# Editing an antibody Fv against a UPF0145 protein

The target, UPF0145 protein DI628_01160 from Pseudomonadota: MLMITTNSVEGYRIRKYGPLVASEVVMGTNLFRDFFAKVRDVVGGRSGAFQEALKDARELVLQEMQEQAVAEGCNAVIGIDLDYGEISGGDKTMLLVAAQGTAVFIEPM

The starting Fv: VH: QVQLQESGPGLVKPSETLSVTCTVSGGSISDVYYYWGWIRQPPGKGLEWIGSISSSGRPLYNPSLKSRVTISVDTSKNQFSLKLSSVTAADTAVYYCARARTRDYGENIIIVTMLFDHWGQGTLVTVSS VL: DIQMTQSPSTLSASVGDSVTITCRASQSISNYLAWYQQKPGKAPKLLIYKASTLQSGVPSRFSGSGSGTEFTLTISSLQPDDFATYYCQQTIYLPTTFGQGTKLEIK

Here is the predicted structure of the unmutated complex.
Amino acid sequence: MLMITTNSVEGYRIRKYGPLVASEVVMGTNLFRDFFAKVRDVVGGRSGAFQEALKDARELVLQEMQEQAVAEGCNAVIGIDLDYGEISGGDKTMLLVAAQGTAVFIEPM
Amino acid sequence: QVQLQESGPGLVKPSETLSVTCTVSGGSISDVYYYWGWIRQPPGKGLEWIGSISSSGRPLYNPSLKSRVTISVDTSKNQFSLKLSSVTAADTAVYYCARARTRDYGENIIIVTMLFDHWGQGTLVTVSS
Amino acid sequence: DIQMTQSPSTLSASVGDSVTITCRASQSISNYLAWYQQKPGKAPKLLIYKASTLQSGVPSRFSGSGSGTEFTLTISSLQPDDFATYYCQQTIYLPTTFGQGTKLEIK
């Protein structure tokens, strides 16, 4: 089934709608816990290392979505929704970074 | 800061396989922001994109060469390589490796592009008996 | 495939001149146009991307303009280092394609 998040792309015509594309990355509990502790210790909630780790995780999910779109003969992903979450189970905590969007083939008008 | 260097035999016989390796320094080939590309230039002629590869090993090939081209990545050596099979004199060219930026961002959109922001020095490969 | 056509093929100018090189795409590429400089025996060097954005480290005497199918590279107050061959590239369609080049020669 083809799911479409419909956002207009100003200045472009959508030639083809591809499938939903999605990706996620999970950071382990030791890494997440260490960064969280350092953020609270150093800057009252943030650190450069933790921000870099989040940026890297974001780029991993975006890269995967891009590659899925290209594999479907598309050249863009629209309607991107990016989510950050915590996954907990007992003593284990993980950071989830997830994204989804619609692969499309766009043409400049 | 990032530097790319091509290496390989400068002479290849017709019908054989041309092989060139690009070594990346001052940056990581595993960086998810980039693809790694091959472009060639016959002597006195213009530029032709051969193909590009992501750090995950997913290649994109120019359809004009696709049946003869293999691009591979070796993250442990920080290298990526080009093989072009069944060569003829028409394949004589300077072969460049390059780093490609492949995303342009909007508010909630990715547009796939292919922009080469750093190039190796090039290596001439001559196809001759 | 998108054909990129540059003009002129060869341009003669003197140090201190201002010159303009044009590039035409066979269909709209929006602003996804790059310009490269190449000196003999050297690799191309990225000058401009997205039609008008200067790459870091490129002198401000280089400027680009255009959208859709017609683009220009302007070099004001030519320096000796600017005599080279210039290529345009469309970056939005695969296969990515380059113009045939414009050779800028010293008069």

The site combines a target helix, bearing Glu59, Gln63, Gln66 and Glu67, with a strand and loop running from Asn75 to Ile80. CDR-H1 and CDR-H2 meet the helix, CDR-H3 spans both features, and VL rests around target Pro108.

Binder residues carry VH or VL, all others belong to the target, and numbering is sequential along each chain. The structures are computed, so every effect on binding is a prediction rather than a measurement.

## 1. VH T102N+G106R+V112F

What do three larger side chains do in CDR-H3? Predicted affinity rises, and this becomes the parent sequence.

VH Phe112 keeps valine's contacts with Gln66, Val70 and Asn75 while reaching Ala69, Cys74, Ala76 and Val77. VH Asn102 retains only the backbone hydrogen bond to Gln66, and VH Arg106 grazes the target near Tyr12. Broader packing may outweigh losses that include VH Arg58's salt bridge to Glu64, but no edit is isolated.

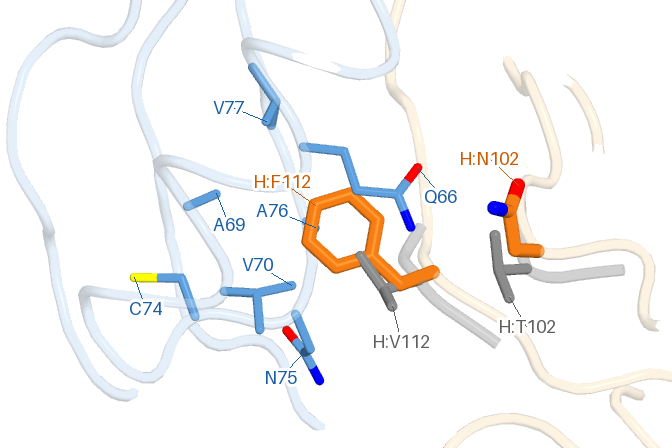
VH V112F+T102N near target Gln66, Val70 and Asn75, with old side chains gray, new ones orange and target residues blue. Throughout, dashed lines are the polar contacts of just the one model drawn; a bond that most other predictions lack is treated as absent in the text.

## 2. VH R103S+R106E+F112L

What if two arginines and the new ring are replaced? Predicted affinity falls sharply.

No reliable binding arrangement emerges. In the parent sequence, VH Arg103 pairs with Glu59 and VH Phe112 spans helix and strand. Altered charge or reduced packing could be responsible.

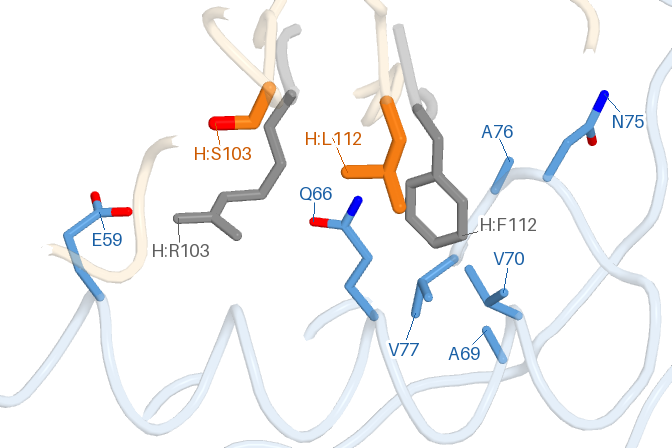
VH F112L+R103S, overlaid on the parent pose near target Glu59, Gln66 and Val70.

## 3. VH Y33W+S56P+I111V

How does one edit in each VH CDR fare? Predicted affinity falls steeply.

The Fv cannot be placed with confidence. Proline lacks the hydroxyl that VH Ser56 offers Glu67, tryptophan adds bulk beside Glu59, and valine shortens a side chain resting on Tyr12 and Ile106. Any of these might contribute.

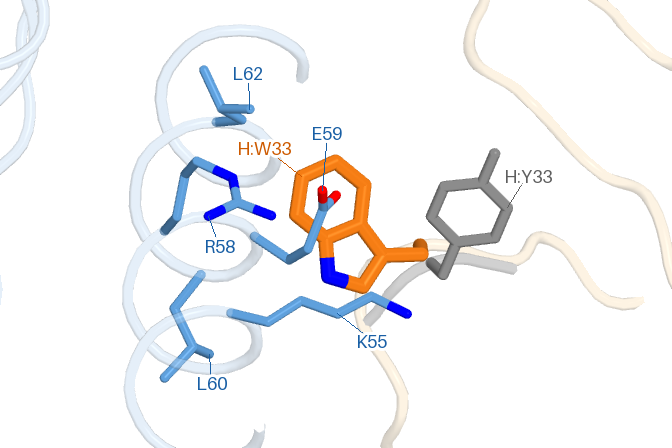
VH Y33W, overlaid on the parent pose near target Lys55 and Glu59.

## 4. VH V32T

Does swapping one methyl for a hydroxyl matter? It brings a large fall in predicted affinity.

VH Val32 lies against Glu59, Leu60 and Gln63, whereas the variant has no dependable pose. Since threonine is nearly the same size, the spot probably favors nonpolar character.

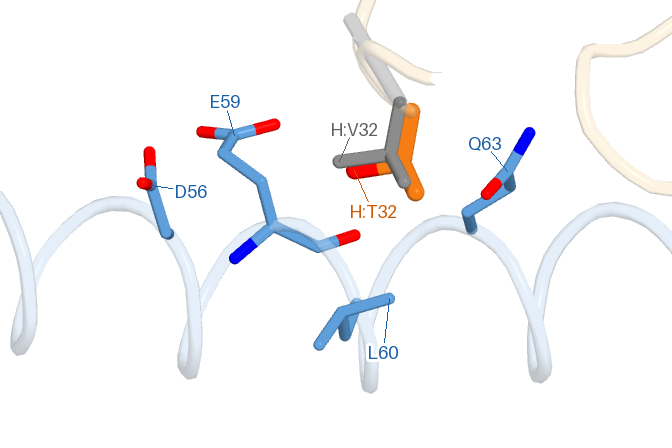
VH V32T, overlaid on the parent pose beside target Glu59, Leu60 and Gln63.

## 5. VH S54G+S56R+N108Y

What follows when two serines and an asparagine change? Predicted affinity falls a long way.

VH Ser54 and VH Ser56 both hydrogen-bond to Glu67 in the parent sequence, while VH Asn108 only skims Val77 through Ile80. Removing both hydroxyls from around a carboxylate is plausibly costly, though the uncertain pose and combined edits leave the cause open.

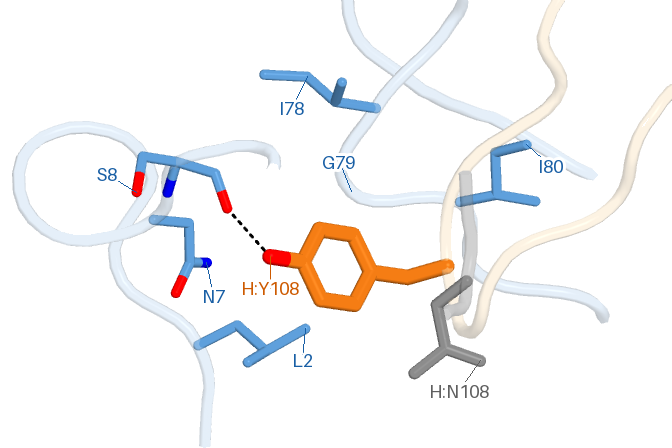
VH N108Y near target Ile78, Gly79 and Ile80.

## 6. VH V32R+R106E+F112L

Suppose a CDR-H1 arginine accompanies two edits from step 2? Predicted affinity falls heavily.

No convincing complex forms in the model. A long, charged side chain replaces the valine against Leu60, and the ring against Val70 disappears. Either could disrupt packing, and the charge reversal at VH 106 may also count.

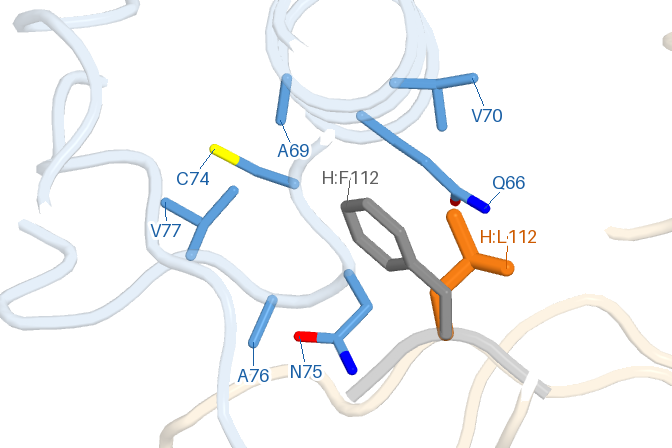
VH F112L, overlaid on the parent pose near target Gln66, Val70 and Asn75.

## 7. VH F112M

Can methionine stand in for phenylalanine? Predicted affinity falls greatly.

The Fv adopts a different pose. VH Met112 pairs its backbone with Val26 instead of Asn75 and leans on Met27 and Leu60. Hydrophobicity alone seems insufficient, perhaps because a flexible chain holds the original site less well than a rigid ring.

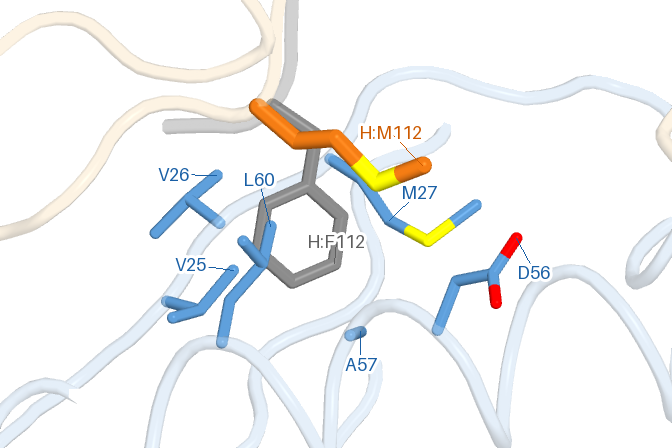
VH F112M near target Val26, Met27 and Leu60, with the old binder overlaid on the new pose.

## 8. VH R103S

What does this edit do by itself? Predicted affinity rises, and the serine joins the parent sequence.

VH Ser103 still hydrogen-bonds to Gln66, giving up arginine's packing and its Glu59 salt bridge. Elsewhere, VH Arg58 regains Glu64, VH Leu60 meets Val70 and VH Asn102 bonds to Gln63, although VH Phe112 loses Ala69, Cys74 and Ala76. A shorter side chain may let neighboring loops settle against the helix. Step 2's fall therefore probably involves its other edits.

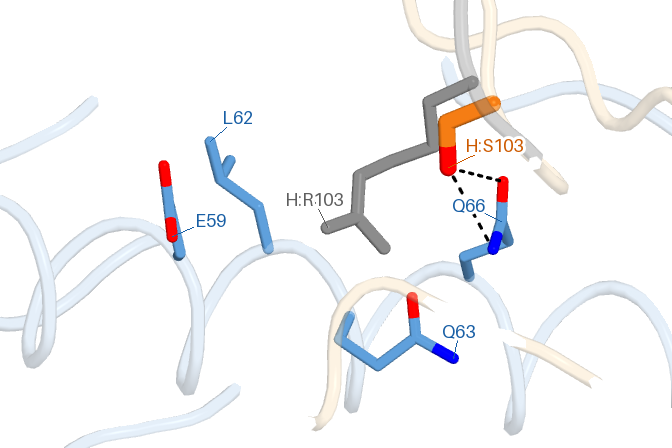
VH R103S beside target Glu59, Gln63 and Gln66.

## 9. VH N102S+R106M+I110K

How does CDR-H3 respond to serine, methionine and lysine? Predicted affinity falls sharply.

In the parent sequence, VH Ile110 nestles against Leu62, Gln66 and Ile80, VH Asn102 bonds to Gln63 and Gln66, and VH Arg106 is peripheral. Lysine's charge in largely nonpolar surroundings is a likely burden, but it is not tested alone and the new contacts are unresolved.

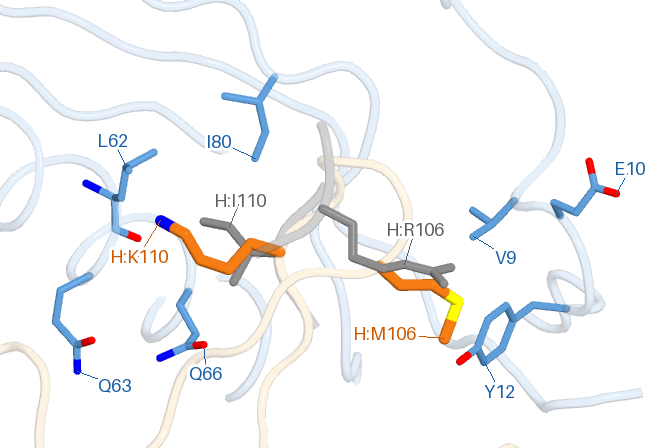
VH I110K+R106M, overlaid on the parent pose near target Tyr12, Leu62 and Ile80.

## 10. VH F112Q

Would an amide suit this position? The fall in predicted affinity is large.

VH Phe112 presses against Gln66, Val70 and Asn75, and glutamine yields no trustworthy pose. Even polar neighbors have carbon surfaces, which a ring probably covers better.

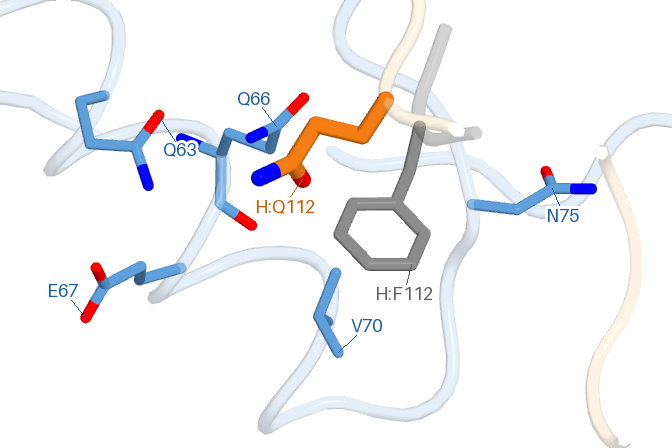
VH F112Q, overlaid on the parent pose beside target Gln66, Val70 and Asn75.

## 11. VH Y33G

What happens when a side chain is removed altogether? Predicted affinity rises, and glycine is carried forward.

VH Tyr33 rests on Glu59, whereas VH Gly33 merely brushes Gln63. The contacts do not explain the gain, though less crowding or a freer backbone might.

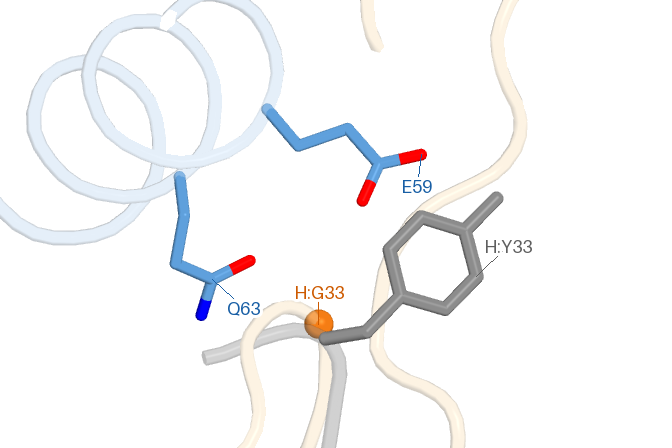
VH Y33G near target Glu59 and Gln63.

## 12. VH Y35H

And if the nearby tyrosine becomes histidine? Predicted affinity falls steeply.

VH Tyr35 lies against Glu67 in the parent sequence. The variant's placement is uncertain, but its smaller ring may be unable to supply that packing.

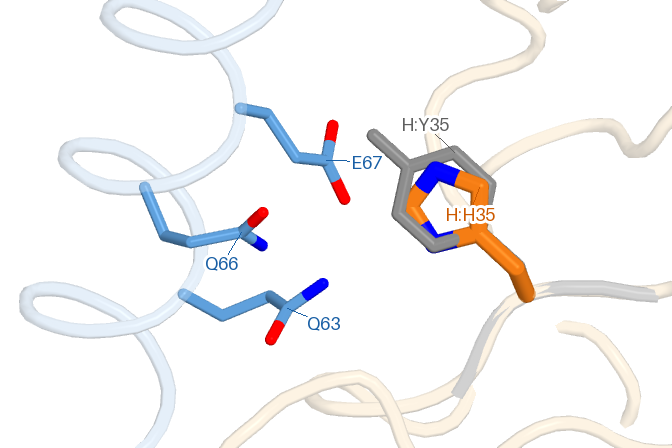
VH Y35H, overlaid on the parent pose near target Gln63, Gln66 and Glu67.

## 13. VH R106L + VL I29L+S30N

What comes of editing both chains? Predicted affinity falls far below that of the parent sequence.

Beforehand, VL Ser30 hydrogen-bonds to Tyr12 and sits against it and Pro108, while VH Arg106 and VL Ile29 hardly reach the target. Afterward, no pose is well supported. Asparagine may fit the serine's place poorly, though the other edits could alter loop shape.

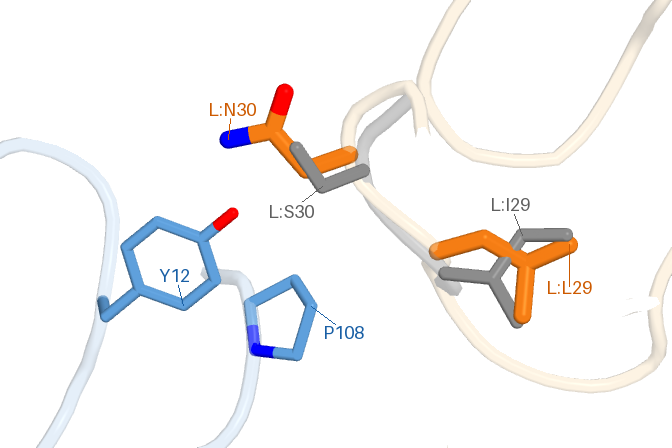
VL S30N+I29L, overlaid on the parent pose beside target Tyr12 and Pro108.

## 14. VH Y35S

How does a hydroxyl without the ring perform? Predicted affinity falls greatly.

Serine offers little of the surface that VH Tyr35 presents to Glu67, and the complex is poorly defined. Together with step 12, this suggests that tyrosine's size and reach matter.

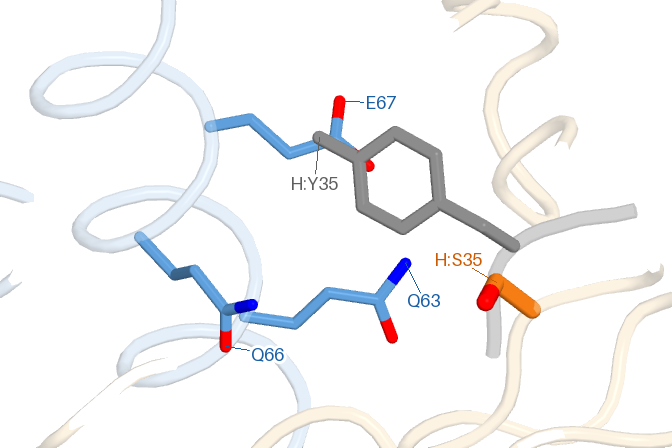
VH Y35S near target Gln63, Gln66 and Glu67.

## 15. VH G33L

What if leucine takes the glycine's place? A steep fall in predicted affinity follows.

Where glycine only grazes Gln63, VH Leu33 packs against Glu59. VH Val32 gains a backbone hydrogen bond to Gln63, but VH Tyr35 loses Glu67. Bulk here may shift CDR-H1 unfavorably, consistent with glycine also outperforming tyrosine.

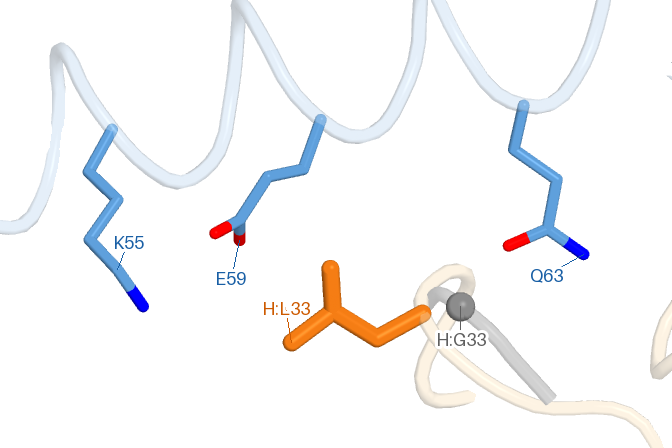
VH G33L near target Lys55, Glu59 and Gln63.

## 16. VH L60I+N108S+F112T

Where do a leucine isomer and two small hydroxyl side chains lead? Predicted affinity falls heavily.

VH Ile60 still meets Val70, and VH Ser108 keeps the backbone bonds to Gly79 and Ile80. VH Thr112 trades packing against Gln66 for hydrogen bonds to Gln66 and the Asn75 backbone. New bonds also appear elsewhere, but VH Tyr35 loses Glu67 and VL Ser30 loses its bond to Tyr12. The gains apparently do not compensate, though no single edit can be blamed.

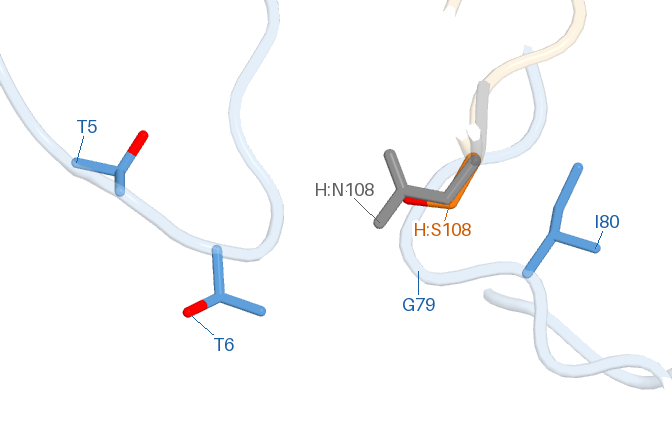
VH N108S near target Gly79 and Ile80.

## What the target wants

The best design carries VH Y33G+T102N+R103S+G106R+V112F, from steps 1, 8 and 11. Its predicted affinity is far above the start's, and its interface is modeled with moderate confidence.

Its sequence: VH: QVQLQESGPGLVKPSETLSVTCTVSGGSISDVGYYWGWIRQPPGKGLEWIGSISSSGRPLYNPSLKSRVTISVDTSKNQFSLKLSSVTAADTAVYYCARARNSDYRENIIIFTMLFDHWGQGTLVTVSS VL: DIQMTQSPSTLSASVGDSVTITCRASQSISNYLAWYQQKPGKAPKLLIYKASTLQSGVPSRFSGSGSGTEFTLTISSLQPDDFATYYCQQTIYLPTTFGQGTKLEIK

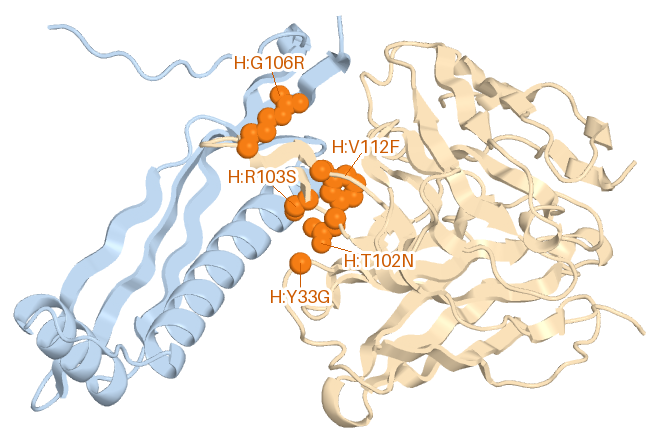
The final complex, with the target pale blue, the binder pale orange and side chains that differ from the start as orange spheres.

The predictions favor a CDR-H3 that pairs its backbone with target Asn75, Val77, Gly79 and Ile80 and presents nonpolar side chains: isoleucines at VH 109 to 111 and phenylalanine at VH 112. Along the helix, they favor nonpolar VH Val32, aromatic VH Tyr35 and small residues at VH 33 and VH 103. VH Ser54, VH Ser56 and VH Arg58 give Glu67 polar partners, while VL Ser30 and VL Tyr93 cover Pro108, although none of these is tested alone.

The predictions argue against polarity at VH 32, bulk at VH 33, smaller residues at VH 35, and flexible or polar replacements at VH 112. Charge at VH 110 also looks risky, though that evidence comes only from combined edits.